User: What chemical problem does this site on the conjugal transfer nickase/helicase domain-containing protein from Serratia pose for a minibinder?

Target: MQEIAVTTEQPINVPAAEDNSGETFWQWLCVGFREGQIPVNQEGARAHMVSGFVFLCVPEIFHLYIKECGKARSDRNGIQKAFEKMGKHRVRKGQRFFIGHLYQEPAGCGPYKRINGYLVKANSLYGGSNVPKDSPFLLIP

Starting binder: AEEEEEEEAWEREEMEEFRREYLAANPKKAAEYARGNGSYAQQQQQDEAENAFYDAFYSRYMERAD

Backbone model:
């Protein structure tokens, strides 16, 4: 009878009948970070805490979402597009991505590789409660 | 781990093919990568080049209609 957003079979009252894949992804992030289900700050993590932000590794965070939530490979680009339209990510000088230096050892010593990601405010994901400590592996220069 | 690599390999392969084309068309950026990690200023230039690369790649592939 009622689907999730259902009652709105009427064209005029179409509540966002929606495959709002950006909002769905955003809520998965919020729940996943708040409940500790998305690994952070460790070797192999696809997200790192940095000075009040969360660095979301791209494309890796989308691949994790697709795997964990049973999305299709063909959904991949649309999810990223929809996420960007929500405006949750920081944009600096027209640049939507940030490059991080990801070190093999804690404390920013030794070799690193460049990784690509979005920055989002940690409070937007955690709701102002217990934000984890900064990653020992990632520096944004 | 191995299954995650297979699930991600398709985008990585497209990205690396695009990187070859991108660097061939942008000799200054290619020179910055080849120089390696020297001074702090050189590292900053490489970060900016890599940022521009990712923006170019995802602009191309996110605009494709399926």

Model: The site mixes arginines and lysines with nonpolar patches across helices, strands and loops. A binder has to accommodate those charges while covering the greasy surface between them. Every structure and binding outcome here is computed, not measured.

User: Each round is compared with the template, the best design so far, initially the starting binder. Is the p.Ser59Asp variant predicted to bind more strongly?

Model: No, it appears comparable. Ser59, in binder helix 3, hydrogen-bonds to target Arg96. Aspartate barely reaches that arginine despite its complementary charge, so the hydrogen bond seems dispensable. The template stays.

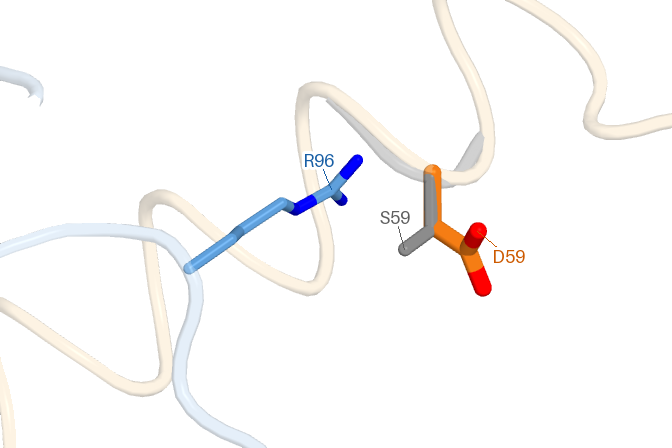
Binder p.Ser59Asp beside target Arg96, with the old side chain gray, the new one orange and target residues blue. In every panel, a dashed line is a polar contact in that particular model; only those that persist from model to model count as bonds in the text.

User: Is it true that p.Tyr58Val would leave binding unaffected?

Model: No, predicted binding drops sharply. Tyr58, in helix 3, rests against target Val58 and Phe97, and the variant has no reliable docking position. Valine is probably too short to cover that nonpolar patch.

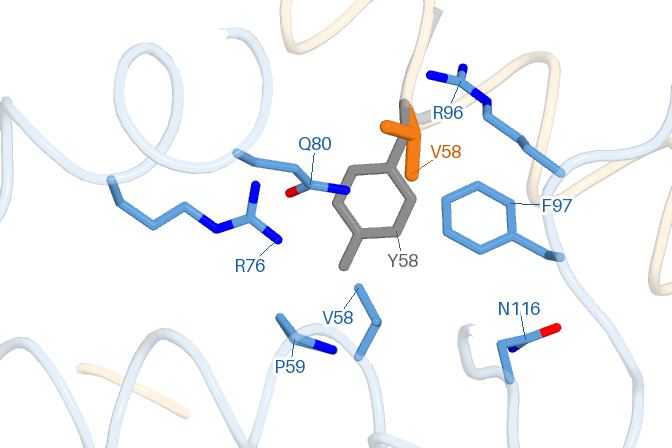
Binder p.Tyr58Val with target Val58, Pro59 and Phe97.

User: True or false: p.Ala65Gly binds less tightly than the template.

Model: False; predicted binding is roughly equal. Neither residue, in the binder's tail loop, keeps a lasting contact with the target, so the template stands.

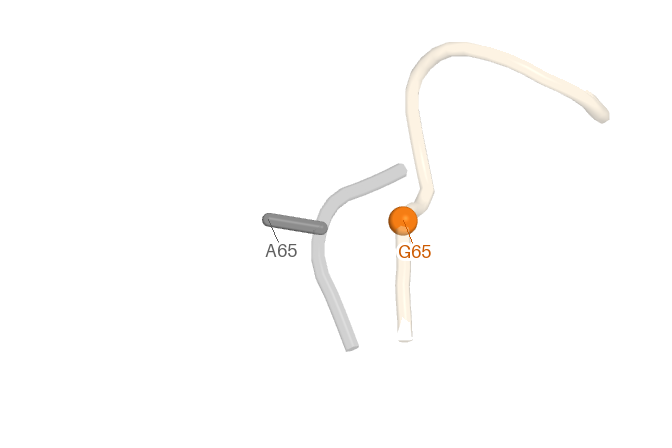
Binder p.Ala65Gly, with no target residue near enough to draw.

User: Would p.Asp47Gln+p.Tyr54Gln be a gain or a loss?

Model: A large predicted loss. In helix 3, Asp47 hydrogen-bonds to target His101 and forms a salt bridge with target Arg114, while Tyr54 lies against target Ile99 and Asn116. The variant cannot be placed confidently. Losing the charge, the ring or both could be responsible.

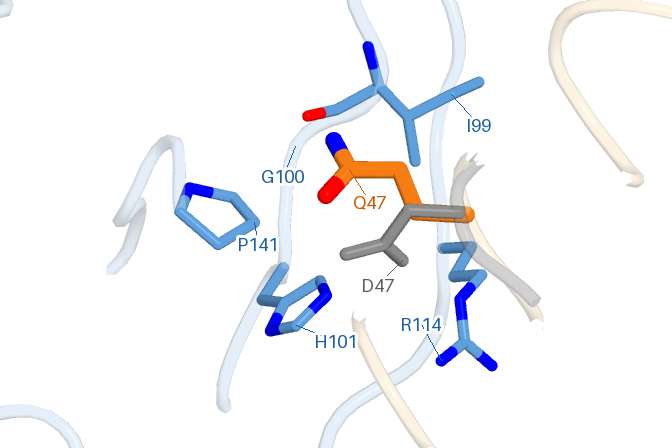
Binder p.Asp47Gln, laid onto the template's pose, near target Ile99, His101 and Arg114.

User: Is p.Glu8Tyr predicted to bind more strongly?

Model: No, it appears comparable. Glu8, in helix 1, pairs with target Arg46 and touches target His63. Tyrosine gives up the salt bridge but contacts the target's His63 and Ile66 and hydrogen-bonds to its Lys67 backbone, plausibly an even trade. It is not kept.

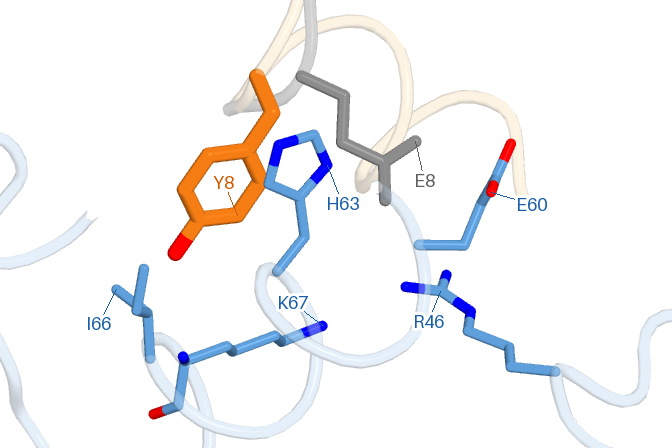
Binder p.Glu8Tyr among target Arg46, His63, Ile66 and Lys67.

User: Would p.Met62Tyr leave binding unaffected?

Model: Yes, essentially unaffected in the prediction. Met62, late in helix 3, lies against target Gln80 and Lys81. Tyrosine contacts target Lys81, Glu84 and Arg96, hydrogen-bonding to the glutamate, while binder Tyr61 loses its backbone hydrogen bond to target Asn77. Either large side chain seems to fit, and methionine stays.

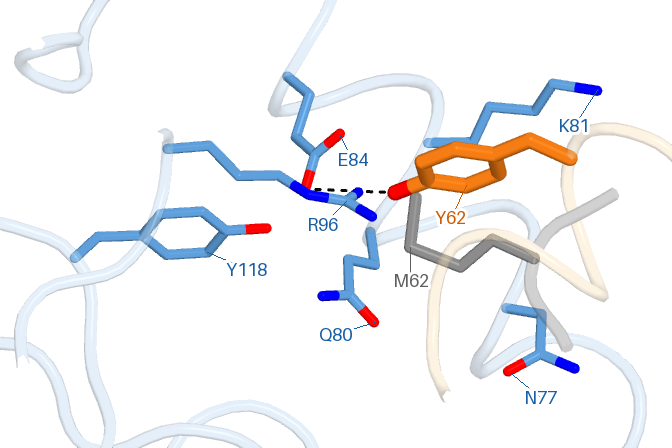
Binder p.Met62Tyr near target Gln80, Lys81, Glu84 and Arg96.

User: True or false: p.Glu8Asp+p.Asp55Asn binds less tightly.

Model: True, it is predicted to bind less tightly. Asp8 keeps the salt bridge to target Arg46 and adds a hydrogen bond to target His63. In helix 3, Asn55 exchanges aspartate's salt bridge and backbone hydrogen bond with target Arg96 for a hydrogen bond to target Gln95. Neither substitution can be blamed separately.

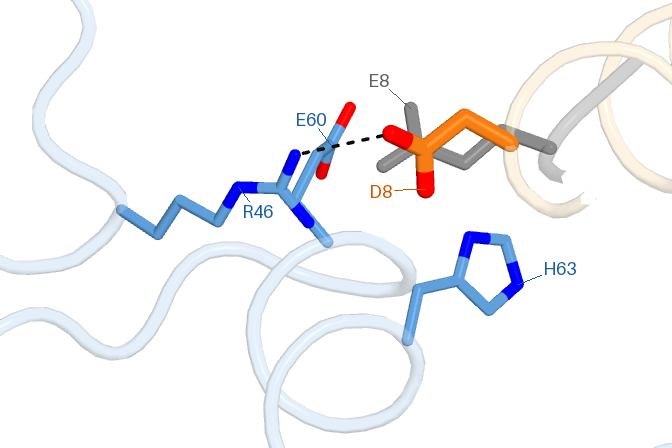
Binder p.Glu8Asp with target Arg46, Glu60 and His63.

User: Is p.Trp10Arg a gain or a loss?

Model: A predicted gain, and it becomes the template. Trp10, in helix 1, leans on target Arg73. Arginine puts like charges close together, so the local contact does not explain the result. Binder Glu4 does gain a hydrogen bond to target His63 and packing against that histidine and target Ile66, while binder Glu11 loses its packing on the histidine. Helix 1 may settle more favorably.

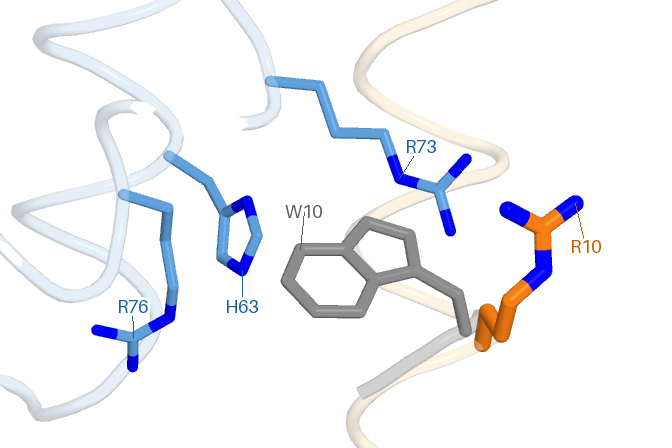
Binder p.Trp10Arg near target His63, Arg73 and Arg76.

User: Is p.Asn51Lys+p.Tyr58Trp predicted to bind more strongly?

Model: No, it appears to bind far more weakly. Asn51, in helix 3, hydrogen-bonds to the backbone of target Phe97, and Tyr58 covers target Val58, Pro59 and Phe97. No dependable pose emerges. Lysine brings positive charge toward a basic surface and tryptophan adds bulk; either might interfere.

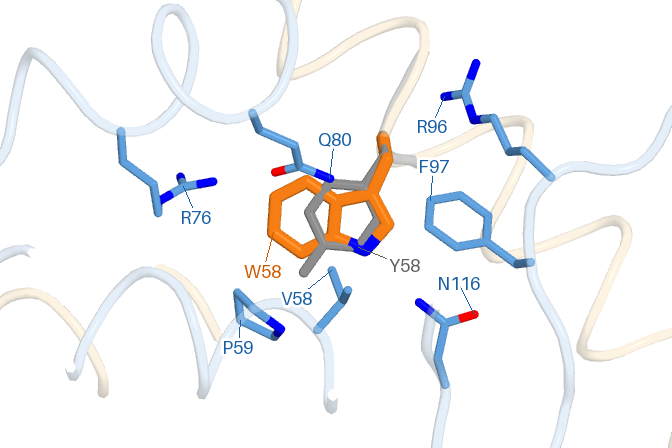
Binder p.Tyr58Trp with target Val58, Pro59 and Phe97.

User: Is it true that p.Glu50Gln would leave binding unaffected?

Model: No, predicted binding falls steeply. Glu50, in helix 3, lies against target Ile99 and Arg114. Glutamine retains both contacts and adds hydrogen bonds to the target's Asn116 and Arg114 backbone, but binder Glu4 loses its recently gained contacts. The negative charge near that arginine may matter more than extra hydrogen bonds.

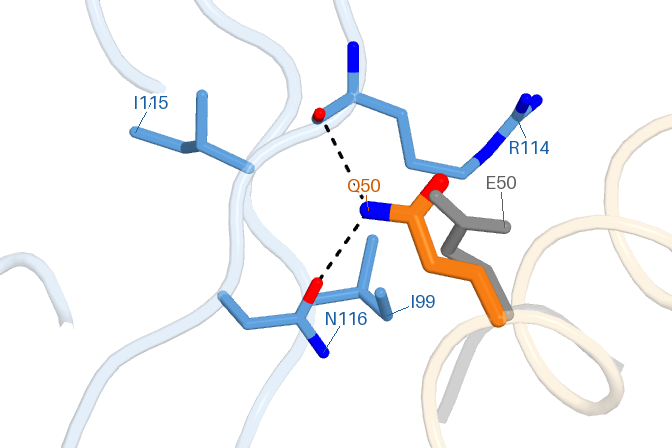
Binder p.Glu50Gln beside target Ile99, Arg114 and Asn116.

User: True or false: p.Glu11Val binds less tightly.

Model: True, much less tightly by prediction. Glu11, in helix 1, touches target Pro59, hydrogen-bonds to target His63 and forms a salt bridge with target Arg76. Valine can supply neither polar interaction, which probably explains why its complex is uncertain.

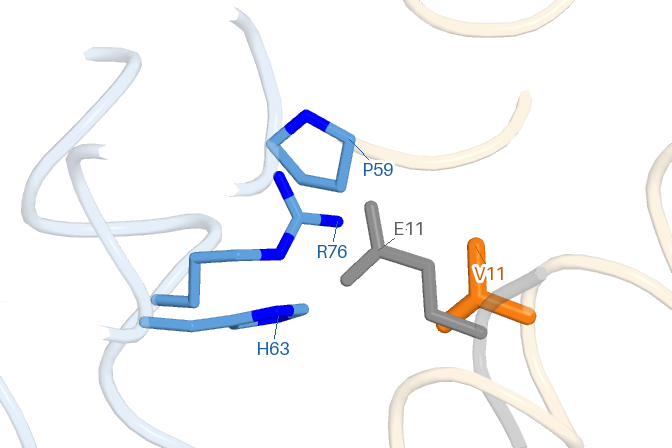
Binder p.Glu11Val facing target Pro59, His63 and Arg76.

User: Would p.Asp55Leu be a gain or a loss?

Model: Neither one, as modelled. Leucine abandons aspartate's bonds to target Arg96 and settles against target Gln95 and Phe97. Binder Ser59 also loses its hydrogen bond to that arginine. Packing apparently can stand in for this salt bridge, but the template keeps aspartate.

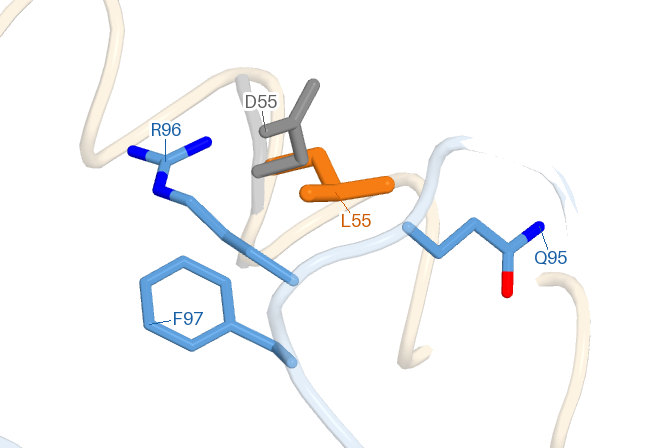
Binder p.Asp55Leu with target Gln95, Arg96 and Phe97.

User: Is p.Asp55Gln+p.Tyr61Met predicted to bind more strongly?

Model: No, it appears to bind more weakly. Gln55 replaces the salt bridge with hydrogen bonds to target Gly94 and Arg96. Further along helix 3, Tyr61 contacts target Arg76 and Asn77, whereas methionine touches only the asparagine and loses the backbone hydrogen bond to it. Binder Glu4 sheds contacts too. The two substitutions' effects cannot be separated.

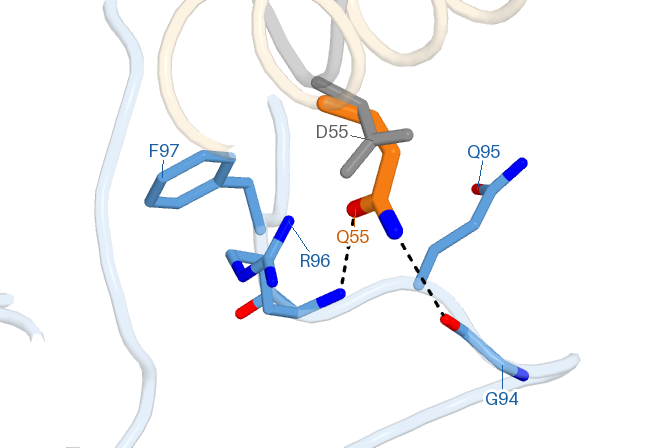
Binder p.Asp55Gln near target Gly94, Gln95 and Arg96.

User: Would p.Arg64Leu leave binding unaffected?

Model: Yes, predicted binding is essentially unaffected. Arg64, in the tail loop, only grazes target Asn77, and leucine makes no persistent contact, so little seems at stake. Arginine stays.

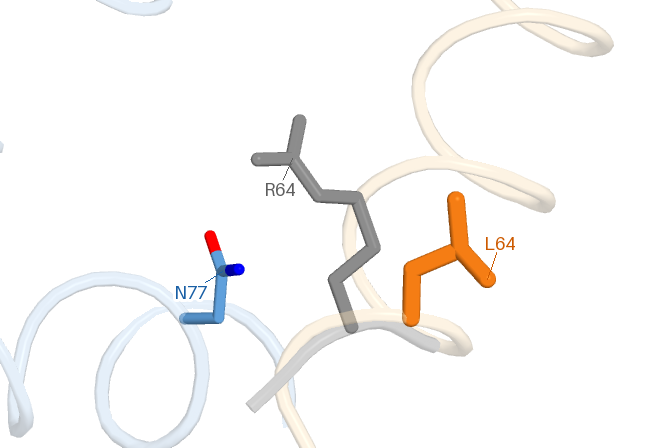
Binder p.Arg64Leu near target Asn77.

User: True or false: p.Ala1Phe+p.Asp55Trp binds less tightly.

Model: True, the prediction is weaker binding. Ala1, at the binder's tip, brushes target Lys67, while phenylalanine finds no steady partner. Trp55 spreads over target Gly94, Gln95 and Arg96 without the salt bridge. Since leucine is tolerated there, lost charge alone is an unlikely cause; tryptophan's bulk or the exposed phenylalanine could contribute.

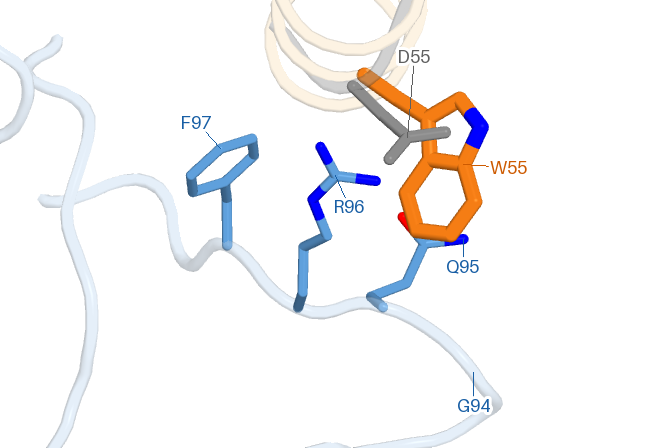
Binder p.Asp55Trp with target Gly94, Gln95 and Arg96.

User: Is p.Asn51Asp a gain or a loss?

Model: A large predicted loss, leaving no trustworthy pose. Asparagine's amide can donate a hydrogen bond to the backbone of target Phe97. Aspartate is similar in shape but cannot donate, and neither does its charge suit a backbone carbonyl, which may explain the drop.

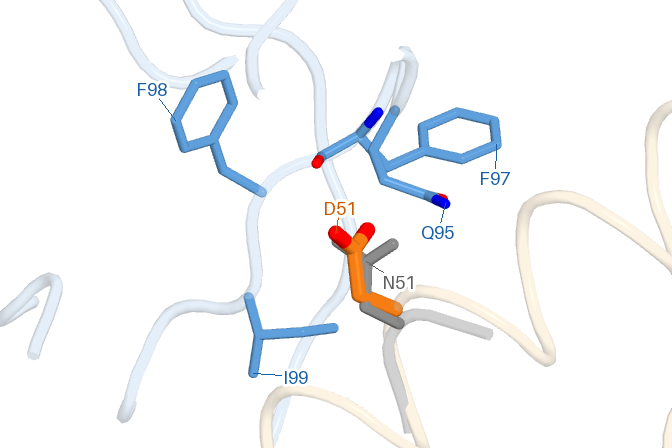
Binder p.Asn51Asp beside target Gln95, Phe97 and Ile99.

User: Is p.Glu11Arg+p.Tyr54Phe predicted to bind more strongly?

Model: No, it appears far weaker, with no convincing placement. Arg11 reverses the charge that pairs with target Arg76. Phe54 removes the hydroxyl from a ring lying against target Phe97, Ile99 and Asn116. The valine result makes position 11 the likelier cause, though this pair cannot prove it.

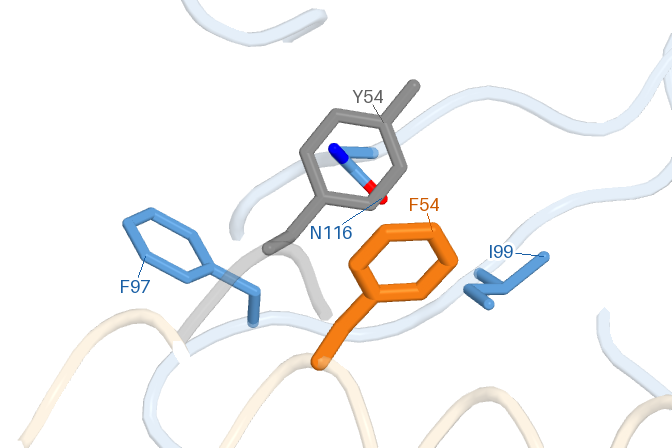
Binder p.Tyr54Phe with target Phe97, Ile99 and Asn116.

User: Is it true that p.Glu63Lys would leave binding unaffected?

Model: Yes, essentially unaffected as computed. At the end of helix 3, both side chains only skim target Lys81, presumably too loosely for charge reversal to matter. The template is unchanged.

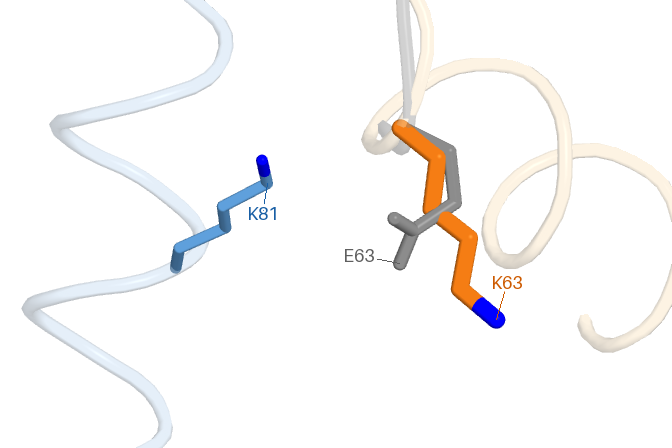
Binder p.Glu63Lys near target Lys81.

User: True or false: p.Glu3Ser+p.Tyr54Phe binds less tightly.

Model: False; it is predicted to bind more tightly and becomes the template. Position 3, in the opening loop, has no stable target contact before or after. Phe54 keeps target Phe97 and Asn116 but exchanges target Ile99 for Val58, and binder Glu5 gains a salt bridge with target Lys67. A ring without a hydroxyl may suit this largely nonpolar patch, though the serine could also contribute. This further implicates Arg11 in the earlier pair.

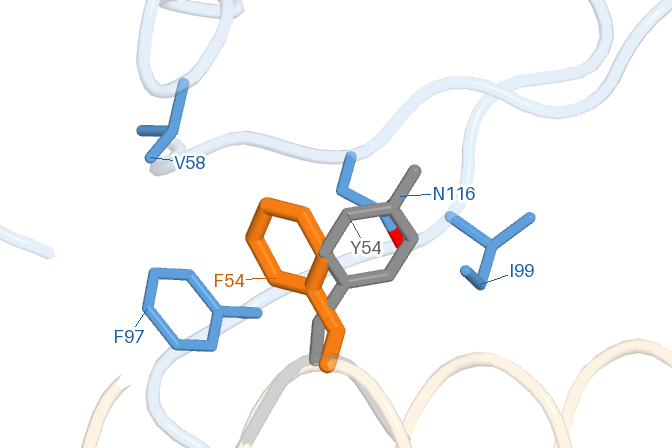
Binder p.Tyr54Phe among target Val58, Phe97, Ile99 and Asn116.

User: Which design is best overall?

Model: The one carrying p.Glu3Ser+p.Trp10Arg+p.Tyr54Phe. It is predicted to bind far better than the starting binder, with a confidently modelled interface.

Final binder: AESEEEEEAREREEMEEFRREYLAANPKKAAEYARGNGSYAQQQQQDEAENAFFDAFYSRYMERAD

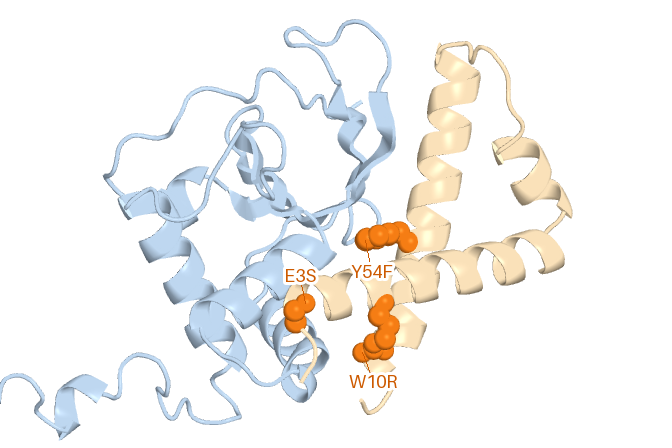
The final complex, with the target pale blue, the binder pale orange and side chains differing from the start as orange spheres.

User: What does this target want from a binder?

Model: The predictions favor an aromatic center flanked by well-placed acids. On binder helix 3, that means Phe54 and Tyr58 over target Val58 and Phe97, with Asn51 as a hydrogen-bond donor to the target backbone. They favor Glu50 near target Arg114, and probably Asp47, which is only tested in a pair. On helix 1, they favor Glu11 against target His63 and Arg76, and arginine over tryptophan at position 10, for unclear reasons.

Binder positions 8, 55, 59 and 62 tolerate some change, and positions 63 to 65 seem to matter little. The predictions argue against shrinking binder Tyr58 to valine, removing the charge from Glu11 or Glu50, or turning Asn51 into an acid: even beside this basic surface, negative charge has to sit in the right place.